Substitutions in a minibinder against a cupin domain protein

The target was a (S)-ureidoglycine aminohydrolase cupin domain-containing protein from Pseudomonadota. The site comprised several strands, their neighbouring loops and a short helical stretch, with many charged side chains. Nothing was tested at the bench, so all structures and binding outcomes here are model predictions.

Target sequence: MSIANIMVYGQKLPAVEESRPDATKIIAGDPLQRTWNYYESSDGKLYSGIWEAEPGTWRINYDEAEYCIILEGQSRLTDEHGAVLELRPGSAIFIPPGFKGTWEVVTRTRKHYVIYL

Starting binder, 92 residues: MSEEELSPEEREKRRIRERIRGIRRVMFKVKMNNGGEKLMTKEKIKELAEEYGVELDEELLEIIENYDPKAEGAEFSEAMNALIEKLEEEIQ

Predicted starting complex, target first:
């Protein structure tokens, strides 16, 4: 194992995959998502990469854990009680399993994620 | 030395680990909704499983056939994780 095996996000981009939230979960907009997944652990539990989304709002229900840091754009998380968390460049958050609410992308948002299943 | 053969037990454990990994890959793709413009469907999930080399046995097929893209709960992922837990017990 060497420095050559260390992944530098933004360099040597992996293949992009485009998607949208399920249409029944979209509240507003057309939130096209792009994912560049850099890492998948050998047991399939850990994933890490870059995610980007166009403006829109959709329902989310996390049964996995996610750490992410916002690098560009503005987004909002809103929980089932109406409480809002604003996300801006530099926002670093951990979303624990069991979070339900909405993700609103106000301006095209890019984040680095670590997801643990 | 270079041609060391795995025992039958070791081969079975390796097969089970690869199945667990494949199931998790399916779960990740369903979470990310990486089917493009198409709605994630039970048919698409079966296609992903085949792509990842995951055998569609009766237990897995039942979980996939109960997949509901409109569900507000985590029933699909909970069922898939329960299957993984059973498989993990087999290799303990």
């Amino acid at each position: 194992m060497s420095i050559a095996n260390i992944m530098v996000y933004g360099q040597k981009l992996p293949a992009v995959e485009e998607s949208r939230p399920d249409a029944t979960k979209i509240i507003a907009g057309d939130p096209l998502q792009r994912t560049w997944n850099y890492y998948e652990s050998s047991d399939g539990k850990l994933y890490s990469g870059i995610w980007e989304a166009e403006p829109g709002t959709w329902r989310i229900n996390y049964d996995e854990a996610e750490y992410c840091i916002i690098l560009e754009g503005q987004s909002r998380l809103t929980d089932e009680h109406g409480a809002v968390l604003e996300l801006r460049p530099g926002s670093a958050i951990f979303i624990p399993p069991g979070f339900k609410g909405t993700w609103e992308v106000v301006t095209r948002t890019r984040k680095h994620y670590v997801i643990y299943l | 030395m270079s041609e060391e053969e795995l025992s039958p037990e070791e081969r079975e454990k390796r097969r089970i680990r690869e199945r667990i990994r494949g199931i998790r890959r399916v779960m990740f793709k369903v979470k990310m909704n990486n089917g493009g413009e198409k709605l994630m469907t039970k048919e698409k999930i079966k296609e992903l499983a085949e792509e990842y080399g995951v055998e569609l046995d009766e237990e897995l097929l039942e979980i996939i056939e109960n997949y509901d893209p409109k569900a507000e709960g985590a029933e699909f992922s909970e069922a898939m994780n329960a299957l993984i837990e059973k498989l993990e017990e087999e290799i303990q």

The binder met the target mainly through its first helix and two loops. Each mutant was compared with the reference, the best design up to that point.

Mutant 1 carried E37D and L39D. Binder Glu37 had grazed target Arg20, and binder Leu39 had packed against target Asp22. For predicted binding, the pair was beneficial, and it became the reference. Binder Asp37 still only grazed, but Asp39 hydrogen-bonded to the backbone of target Ala23, and binder Met40 and Pro69 gained backbone hydrogen bonds. Better loop anchoring may have outweighed placing Asp39 near the like charge of target Asp22.

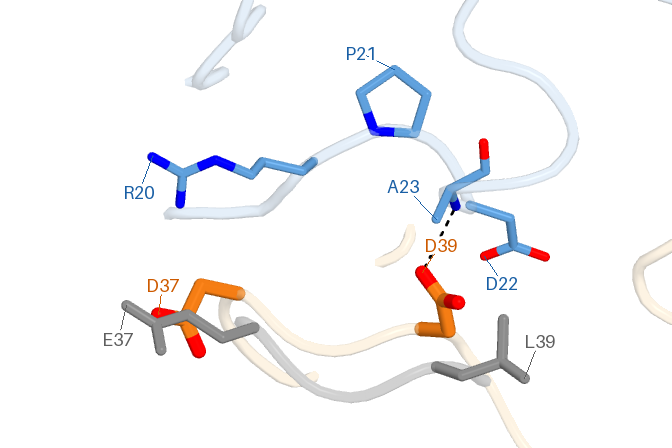
L39D and E37D near target Arg20 to Ala23, with old side chains gray, new ones orange and target residues blue. Here and below, any dashes link polar atoms that lie close in one sampled model; the text follows the consensus of the predictions, so the two can differ.

Mutant 2 added R21K, N33P and K42P. Binder Arg21 had formed a salt bridge with target Glu40, Asn33 had hydrogen-bonded to target Ser19, Arg20 and Asp22, and Lys42 had made no lasting contact. Predicted binding far surpassed that of the reference, and all three substitutions were carried forward. In a shifted pose, binder Pro33 packed against target Thr35, Trp51 and Tyr113, its backbone hydrogen-bonding to target Lys111. Binder Phe28 also reached target Tyr113, while Lys21 lacked the salt bridge and Pro42 stayed clear. A rigid, nonpolar ring plausibly suited this aromatic patch, though proline's contribution was not isolated.

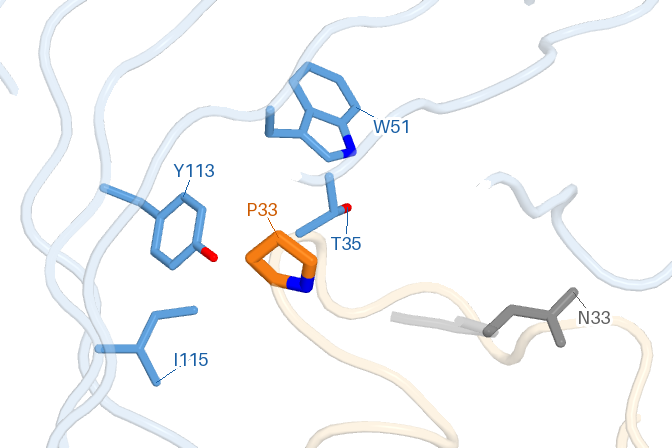
N33P with target Thr35, Trp51, Tyr113 and Ile115, the old binder overlaid on the new pose.

Mutant 3 combined G35Y and K70R. Binder Gly35 had shared a backbone hydrogen bond with target Asn61, and Lys70 had rested on target Thr24. The variant was dropped, being predicted to bind far worse. Binder Arg70 kept its contact, but Tyr35 bonded to target Glu17 instead as the pose moved. The loop may have needed glycine's small size or flexibility.

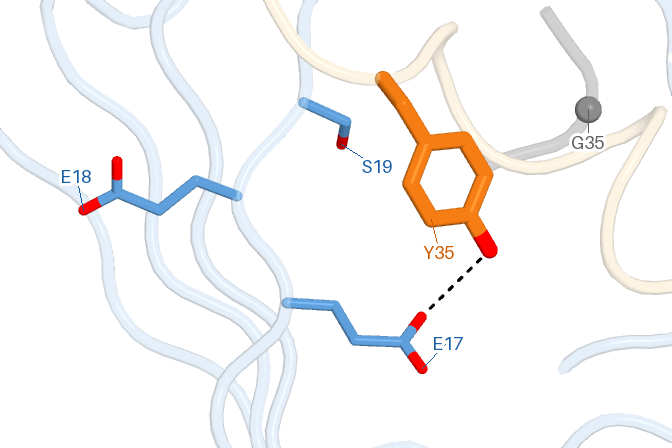
G35Y with target Glu17 to Ser19, the old binder overlaid on the new pose.

Mutant 4 carried P33N, D39R and K70N. Binder Pro33 had occupied the aromatic patch, Asp39 had paired backbones with target Arg20, and Lys70 had touched target Thr24. Relative to the reference, predicted binding deteriorated sharply. Binder Arg39 formed a salt bridge with target Asp22 and Asn70 hydrogen-bonded to target Thr24, but Asn33 left the patch. The new polar contacts apparently could not replace that packing.

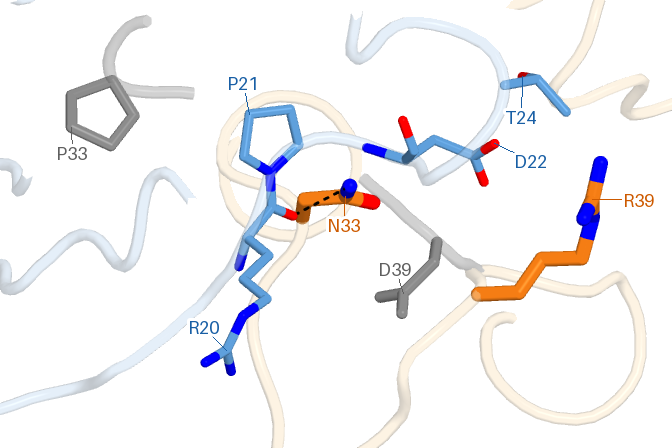
P33N and D39R with target Arg20, Asp22 and Thr24, the old binder overlaid on the new pose.

Mutant 5 introduced K31R, P33H and P69V. Binder Lys31 had engaged target Asn61 and Asp63, Pro33 the patch, and Pro69 target Asp22 and Lys25. For modelled binding, the set was strongly detrimental. Binder Arg31 formed salt bridges with target Glu64 and Glu66, and Val69 kept proline's partners, but His33 only brushed target Ser19. Vacating the patch was again a likely cost.

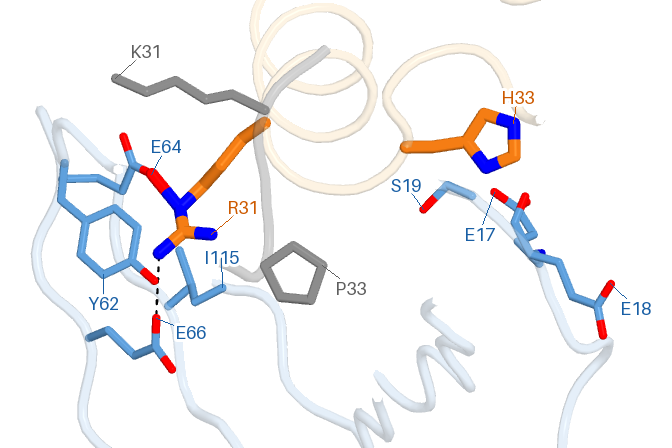
P33H and K31R with target Ser19, Glu64, Glu66 and Ile115, the old binder overlaid on the new pose.

Mutant 6 carried F28L, K38R and P69E. Binder Phe28 had packed against target Asn37, Tyr47 and Tyr113, Lys38 against target Ser19, and Pro69 against target Asp22. Predicted binding trailed far behind that of the reference. No reliable pose emerged, so lost aromatic packing and repulsion from target Asp22 remained conjectures.

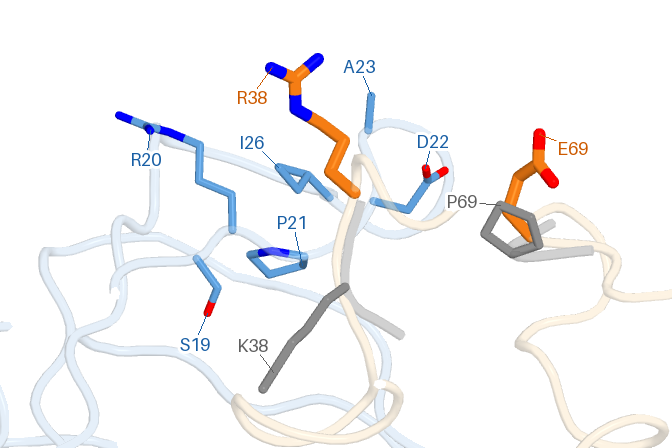
K38R and P69E near target Ser19 to Ala23, the mutant overlaid on the reference pose.

Mutant 7 combined P33S, D37E and K70A. Binder Pro33 had sat in the patch, Asp37 had held target Asp22 by its backbone and Lys25 by a salt bridge, and Lys70 had touched target Thr24. This variant was discarded, with much weaker binding expected. The pose changed and all three new residues made little or no contact, suggesting that both loops had lost support.

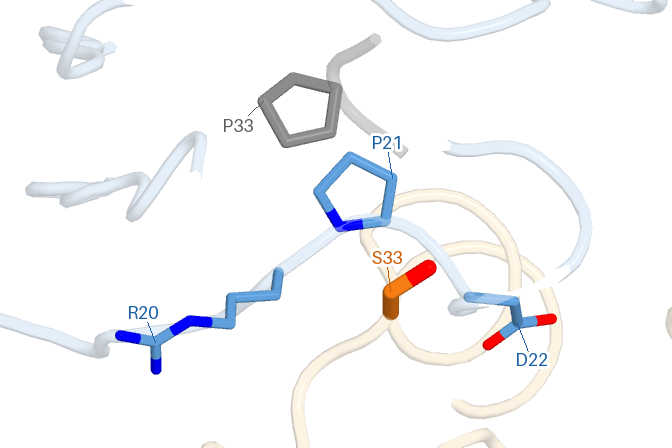
P33S with target Arg20 to Asp22, the old binder overlaid on the new pose.

Mutant 8 carried K21A, D39A and S77P. Binder Lys21 had lain against target Ser42 and Asp43, Asp39 had bonded to the backbone of target Arg20, and Ser77 had hydrogen-bonded to target Asp63. Against the reference, computed binding deteriorated. Binder Ala21 retained only target Asp43, Ala39 disengaged, and Pro77 had no hydroxyl to offer. Several modest losses probably added up.

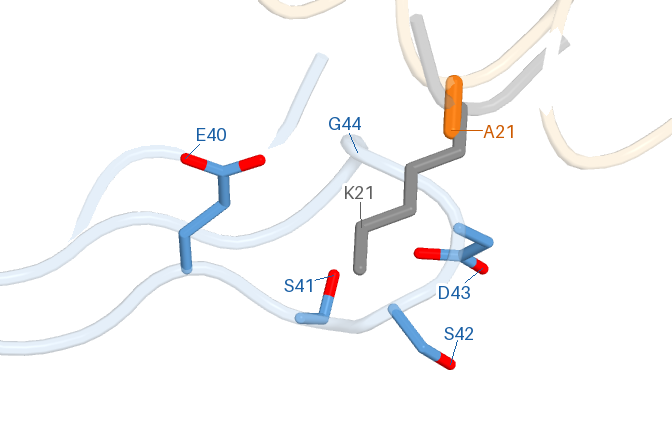
K21A beside target Glu40 to Gly44.

Mutant 9 introduced F28Y, G35E and S77A. Binder Phe28 had packed against target Tyr47 and Tyr113, Gly35 had bonded to target Asn61, and Ser77 to target Asp63. For predicted binding, the combination was highly detrimental. The model found no dependable pose, leaving no contacts to explain the loss.

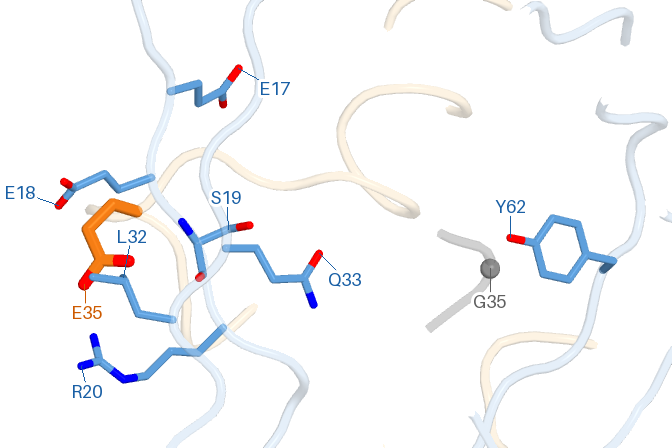
G35E near target Glu17 to Arg20 and Tyr62, the mutant overlaid on the reference pose.

Mutant 10 paired R24Y with P33E. Binder Arg24 had hydrogen-bonded to the backbone of target Asp43 and packed against target Gly44, Lys45 and Leu117, while Pro33 had filled the patch. Modelled binding trailed that of the reference. Binder Tyr24 kept the packing without the hydrogen bond, and Glu33 moved to a salt bridge with target Lys25. A carboxylate probably suited the aromatic patch poorly.

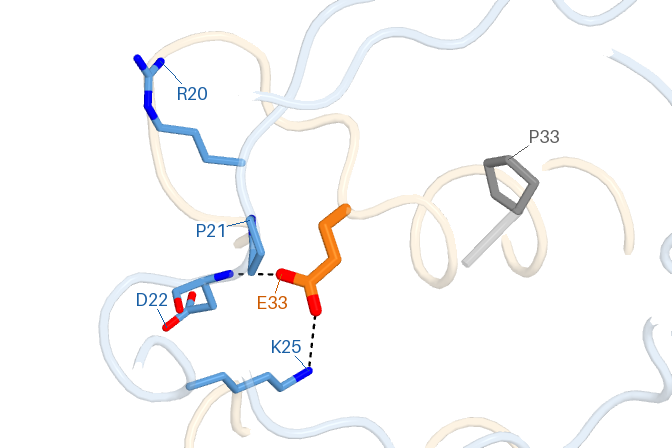
P33E with target Pro21, Asp22 and Lys25, the old binder overlaid on the new pose.

Mutant 11 carried K21R, P33N and D39L. Binder Lys21 had touched target Ser42 and Asp43, Pro33 the patch, and Asp39 the backbone of target Arg20. The variant was dropped for far poorer predicted binding. Binder Arg21 regained its salt bridge to target Glu40, but Asn33 turned to target Glu17 and Leu39 scarcely made contact. The loop seemed to matter more than the restored charge pair.

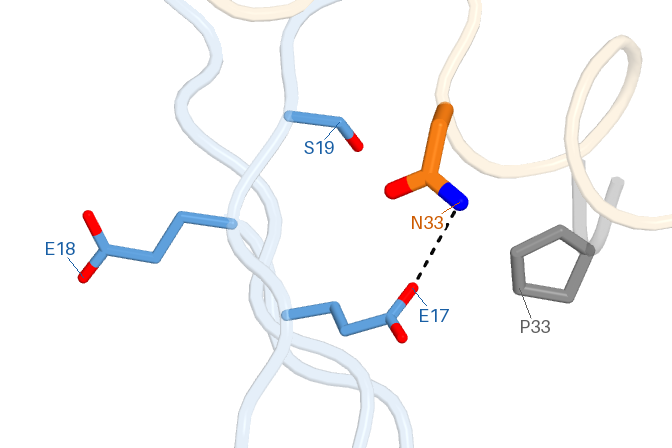
P33N with target Glu17 to Ser19, the old binder overlaid on the new pose.

Mutant 12 combined D37I and K38H. Binder Asp37 had engaged target Asp22 and Lys25, and Lys38 had packed on target Ser19. Compared with the reference, expected binding declined. Binder Ile37 lost steady contact and His38 merely grazed target Asp22. The pose shifted although proline remained, suggesting that this stretch also helped seat the loop.

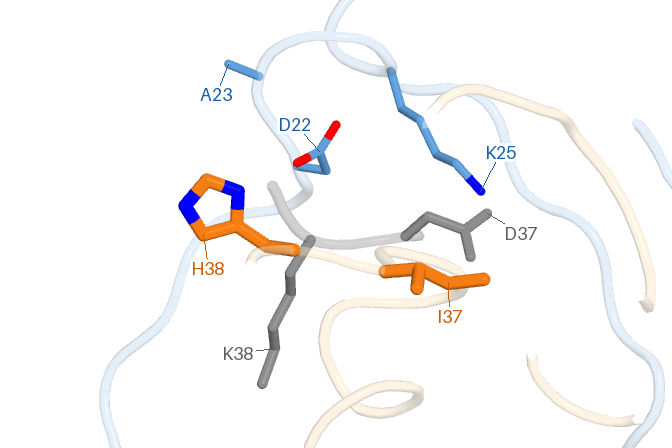
K38H and D37I with target Asp22, Ala23 and Lys25, the old binder overlaid on the new pose.

Mutant 13 paired K29R with P33N. Binder Lys29 had formed a salt bridge with target Glu17, and Pro33 had occupied the patch. For computed binding, the pair was detrimental. Binder Arg29 hardly reached target Glu17, and Asn33 returned to its earlier partners, target Ser19, Arg20 and Asp22. The loop appeared to have reverted to its less favorable arrangement.

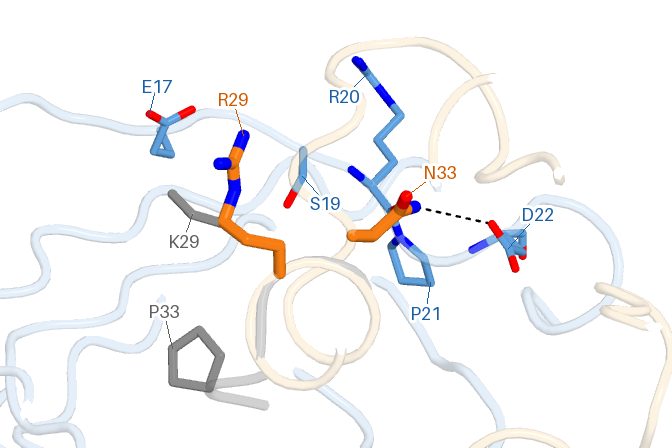
P33N and K29R with target Glu17, Ser19, Arg20 and Asp22, the old binder overlaid on the new pose.

Mutant 14 carried P33E and K70D. Binder Pro33 had packed in the patch and Lys70 against target Thr24. Predicted binding fell far short of the reference's, and no trustworthy pose was obtained. Added negative charge may have been unwelcome on this largely acidic surface.

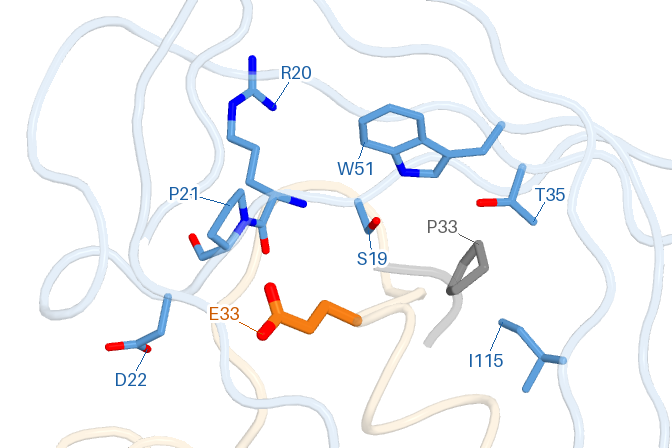
P33E near target Asp22, Thr35 and Trp51, the mutant overlaid on the reference pose.

Mutant 15 combined F28S and A74Y. Binder Phe28 had spanned target Asn37, Tyr47 and Tyr113, whereas Ala74 had only skimmed target Asn61 and Asp63. The variant was set aside, with far worse binding predicted. Binder Tyr74 packed along target Asn61 to Asp63 and Lys100, adding hydrogen bonds, but Ser28 kept only target Tyr47. The gains at the edge apparently did not repay losing the phenyl ring.

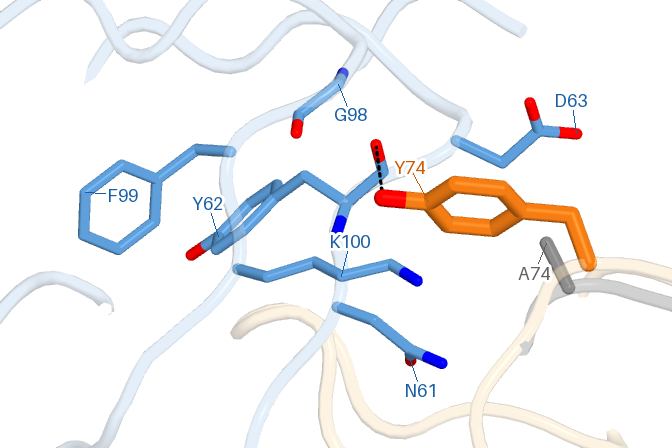
A74Y with target Asn61, Tyr62, Asp63, Gly98 and Lys100.

Mutant 16 introduced G36F, D39L and K70Y. Binder Gly36 had brushed target Trp58 to Ile60, Asp39 had bonded to target Arg20, and Lys70 had touched target Thr24. Relative to the reference, modelled binding deteriorated greatly. Binder Phe36 found no steady partner, Leu39 and Tyr70 both packed on target Thr24, and Phe28 lost target Asn37 and Tyr113. Added bulk may have displaced the loop.

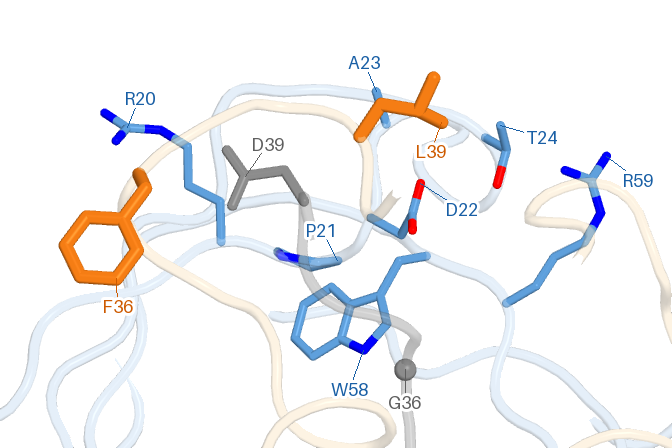
D39L and G36F near target Asp22, Thr24, Trp58 and Arg59.

Mutant 17 paired K21R with D37S. Binder Lys21 had packed against target Ser42 and Asp43, and Asp37 had engaged target Asp22 and Lys25. For predicted binding, the pair was about neutral, and the reference stood. Binder Arg21 added a hydrogen bond to the backbone of target Ser42. Binder Ser37 lost the salt bridge but kept the backbone bond to target Asp22, which was perhaps the more important one.

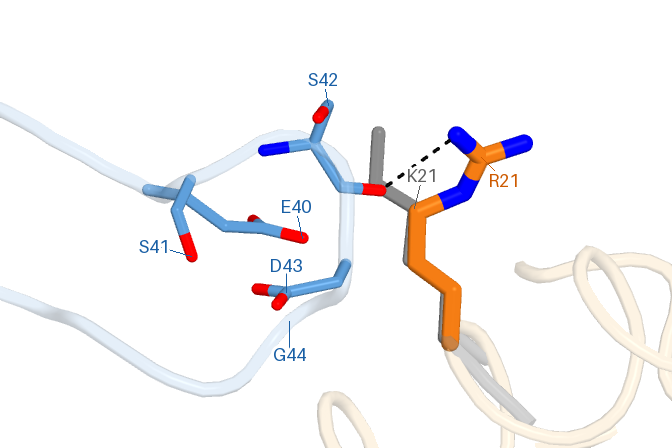
K21R beside target Glu40 to Gly44.

Mutant 18 carried R24K and P33Y. Binder Arg24 had hydrogen-bonded to target Asp43, and Pro33 had nestled in the patch. Expected binding lagged far behind that of the reference. With no credible pose, the cause stayed uncertain, though tyrosine may have been too large for proline's place.

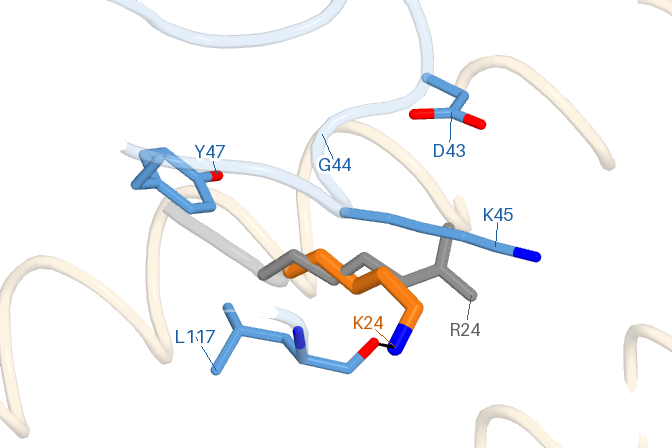
R24K near target Asp43, Lys45 and Leu117.

The best design overall was mutant 2, carrying R21K, N33P, E37D, L39D and K42P, with a confidently modelled interface and far better predicted binding than the start.

Final binder: MSEEELSPEEREKRRIRERIKGIRRVMFKVKMPNGGDKDMTPEKIKELAEEYGVELDEELLEIIENYDPKAEGAEFSEAMNALIEKLEEEIQ

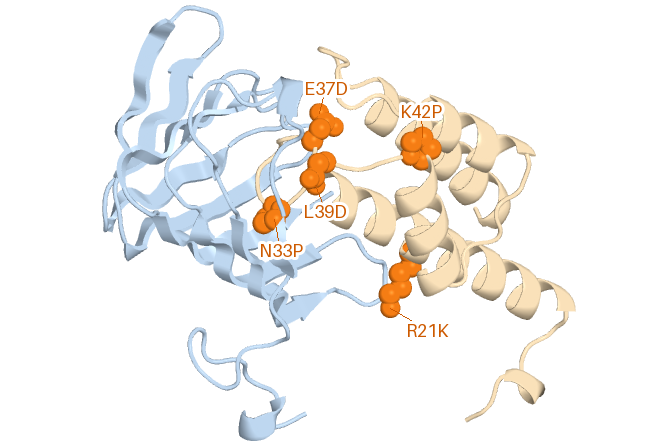
The final complex, with the target pale blue, the binder pale orange and side chains differing from the start as orange spheres.

The predictions favored a binder that covered the target's aromatic surface, with Pro33 against target Thr35, Trp51 and Tyr113, and Phe28 against target Asn37, Tyr47 and Tyr113. Every mutant replacing either fared worse, although always alongside other substitutions. Binder Met32 added nonpolar packing on target Ile115 and Leu117, and Asn34 lay against target Trp51 and Trp58.

Around that core, the predictions favored basic binder residues facing acidic target ones: Arg25 with Glu40, Lys29 with Glu17, Lys31 with Asp63, and Arg24 and either lysine or arginine at 21 beside Asp43. They also favored glycines at binder positions 35 and 36, a small polar residue at 37, Asp39, Lys70 and Ser77, preserving hydrogen bonds and packing along the target's loops. They disfavored bulk at the glycines and trading the central packing for salt bridges or contacts at the edge.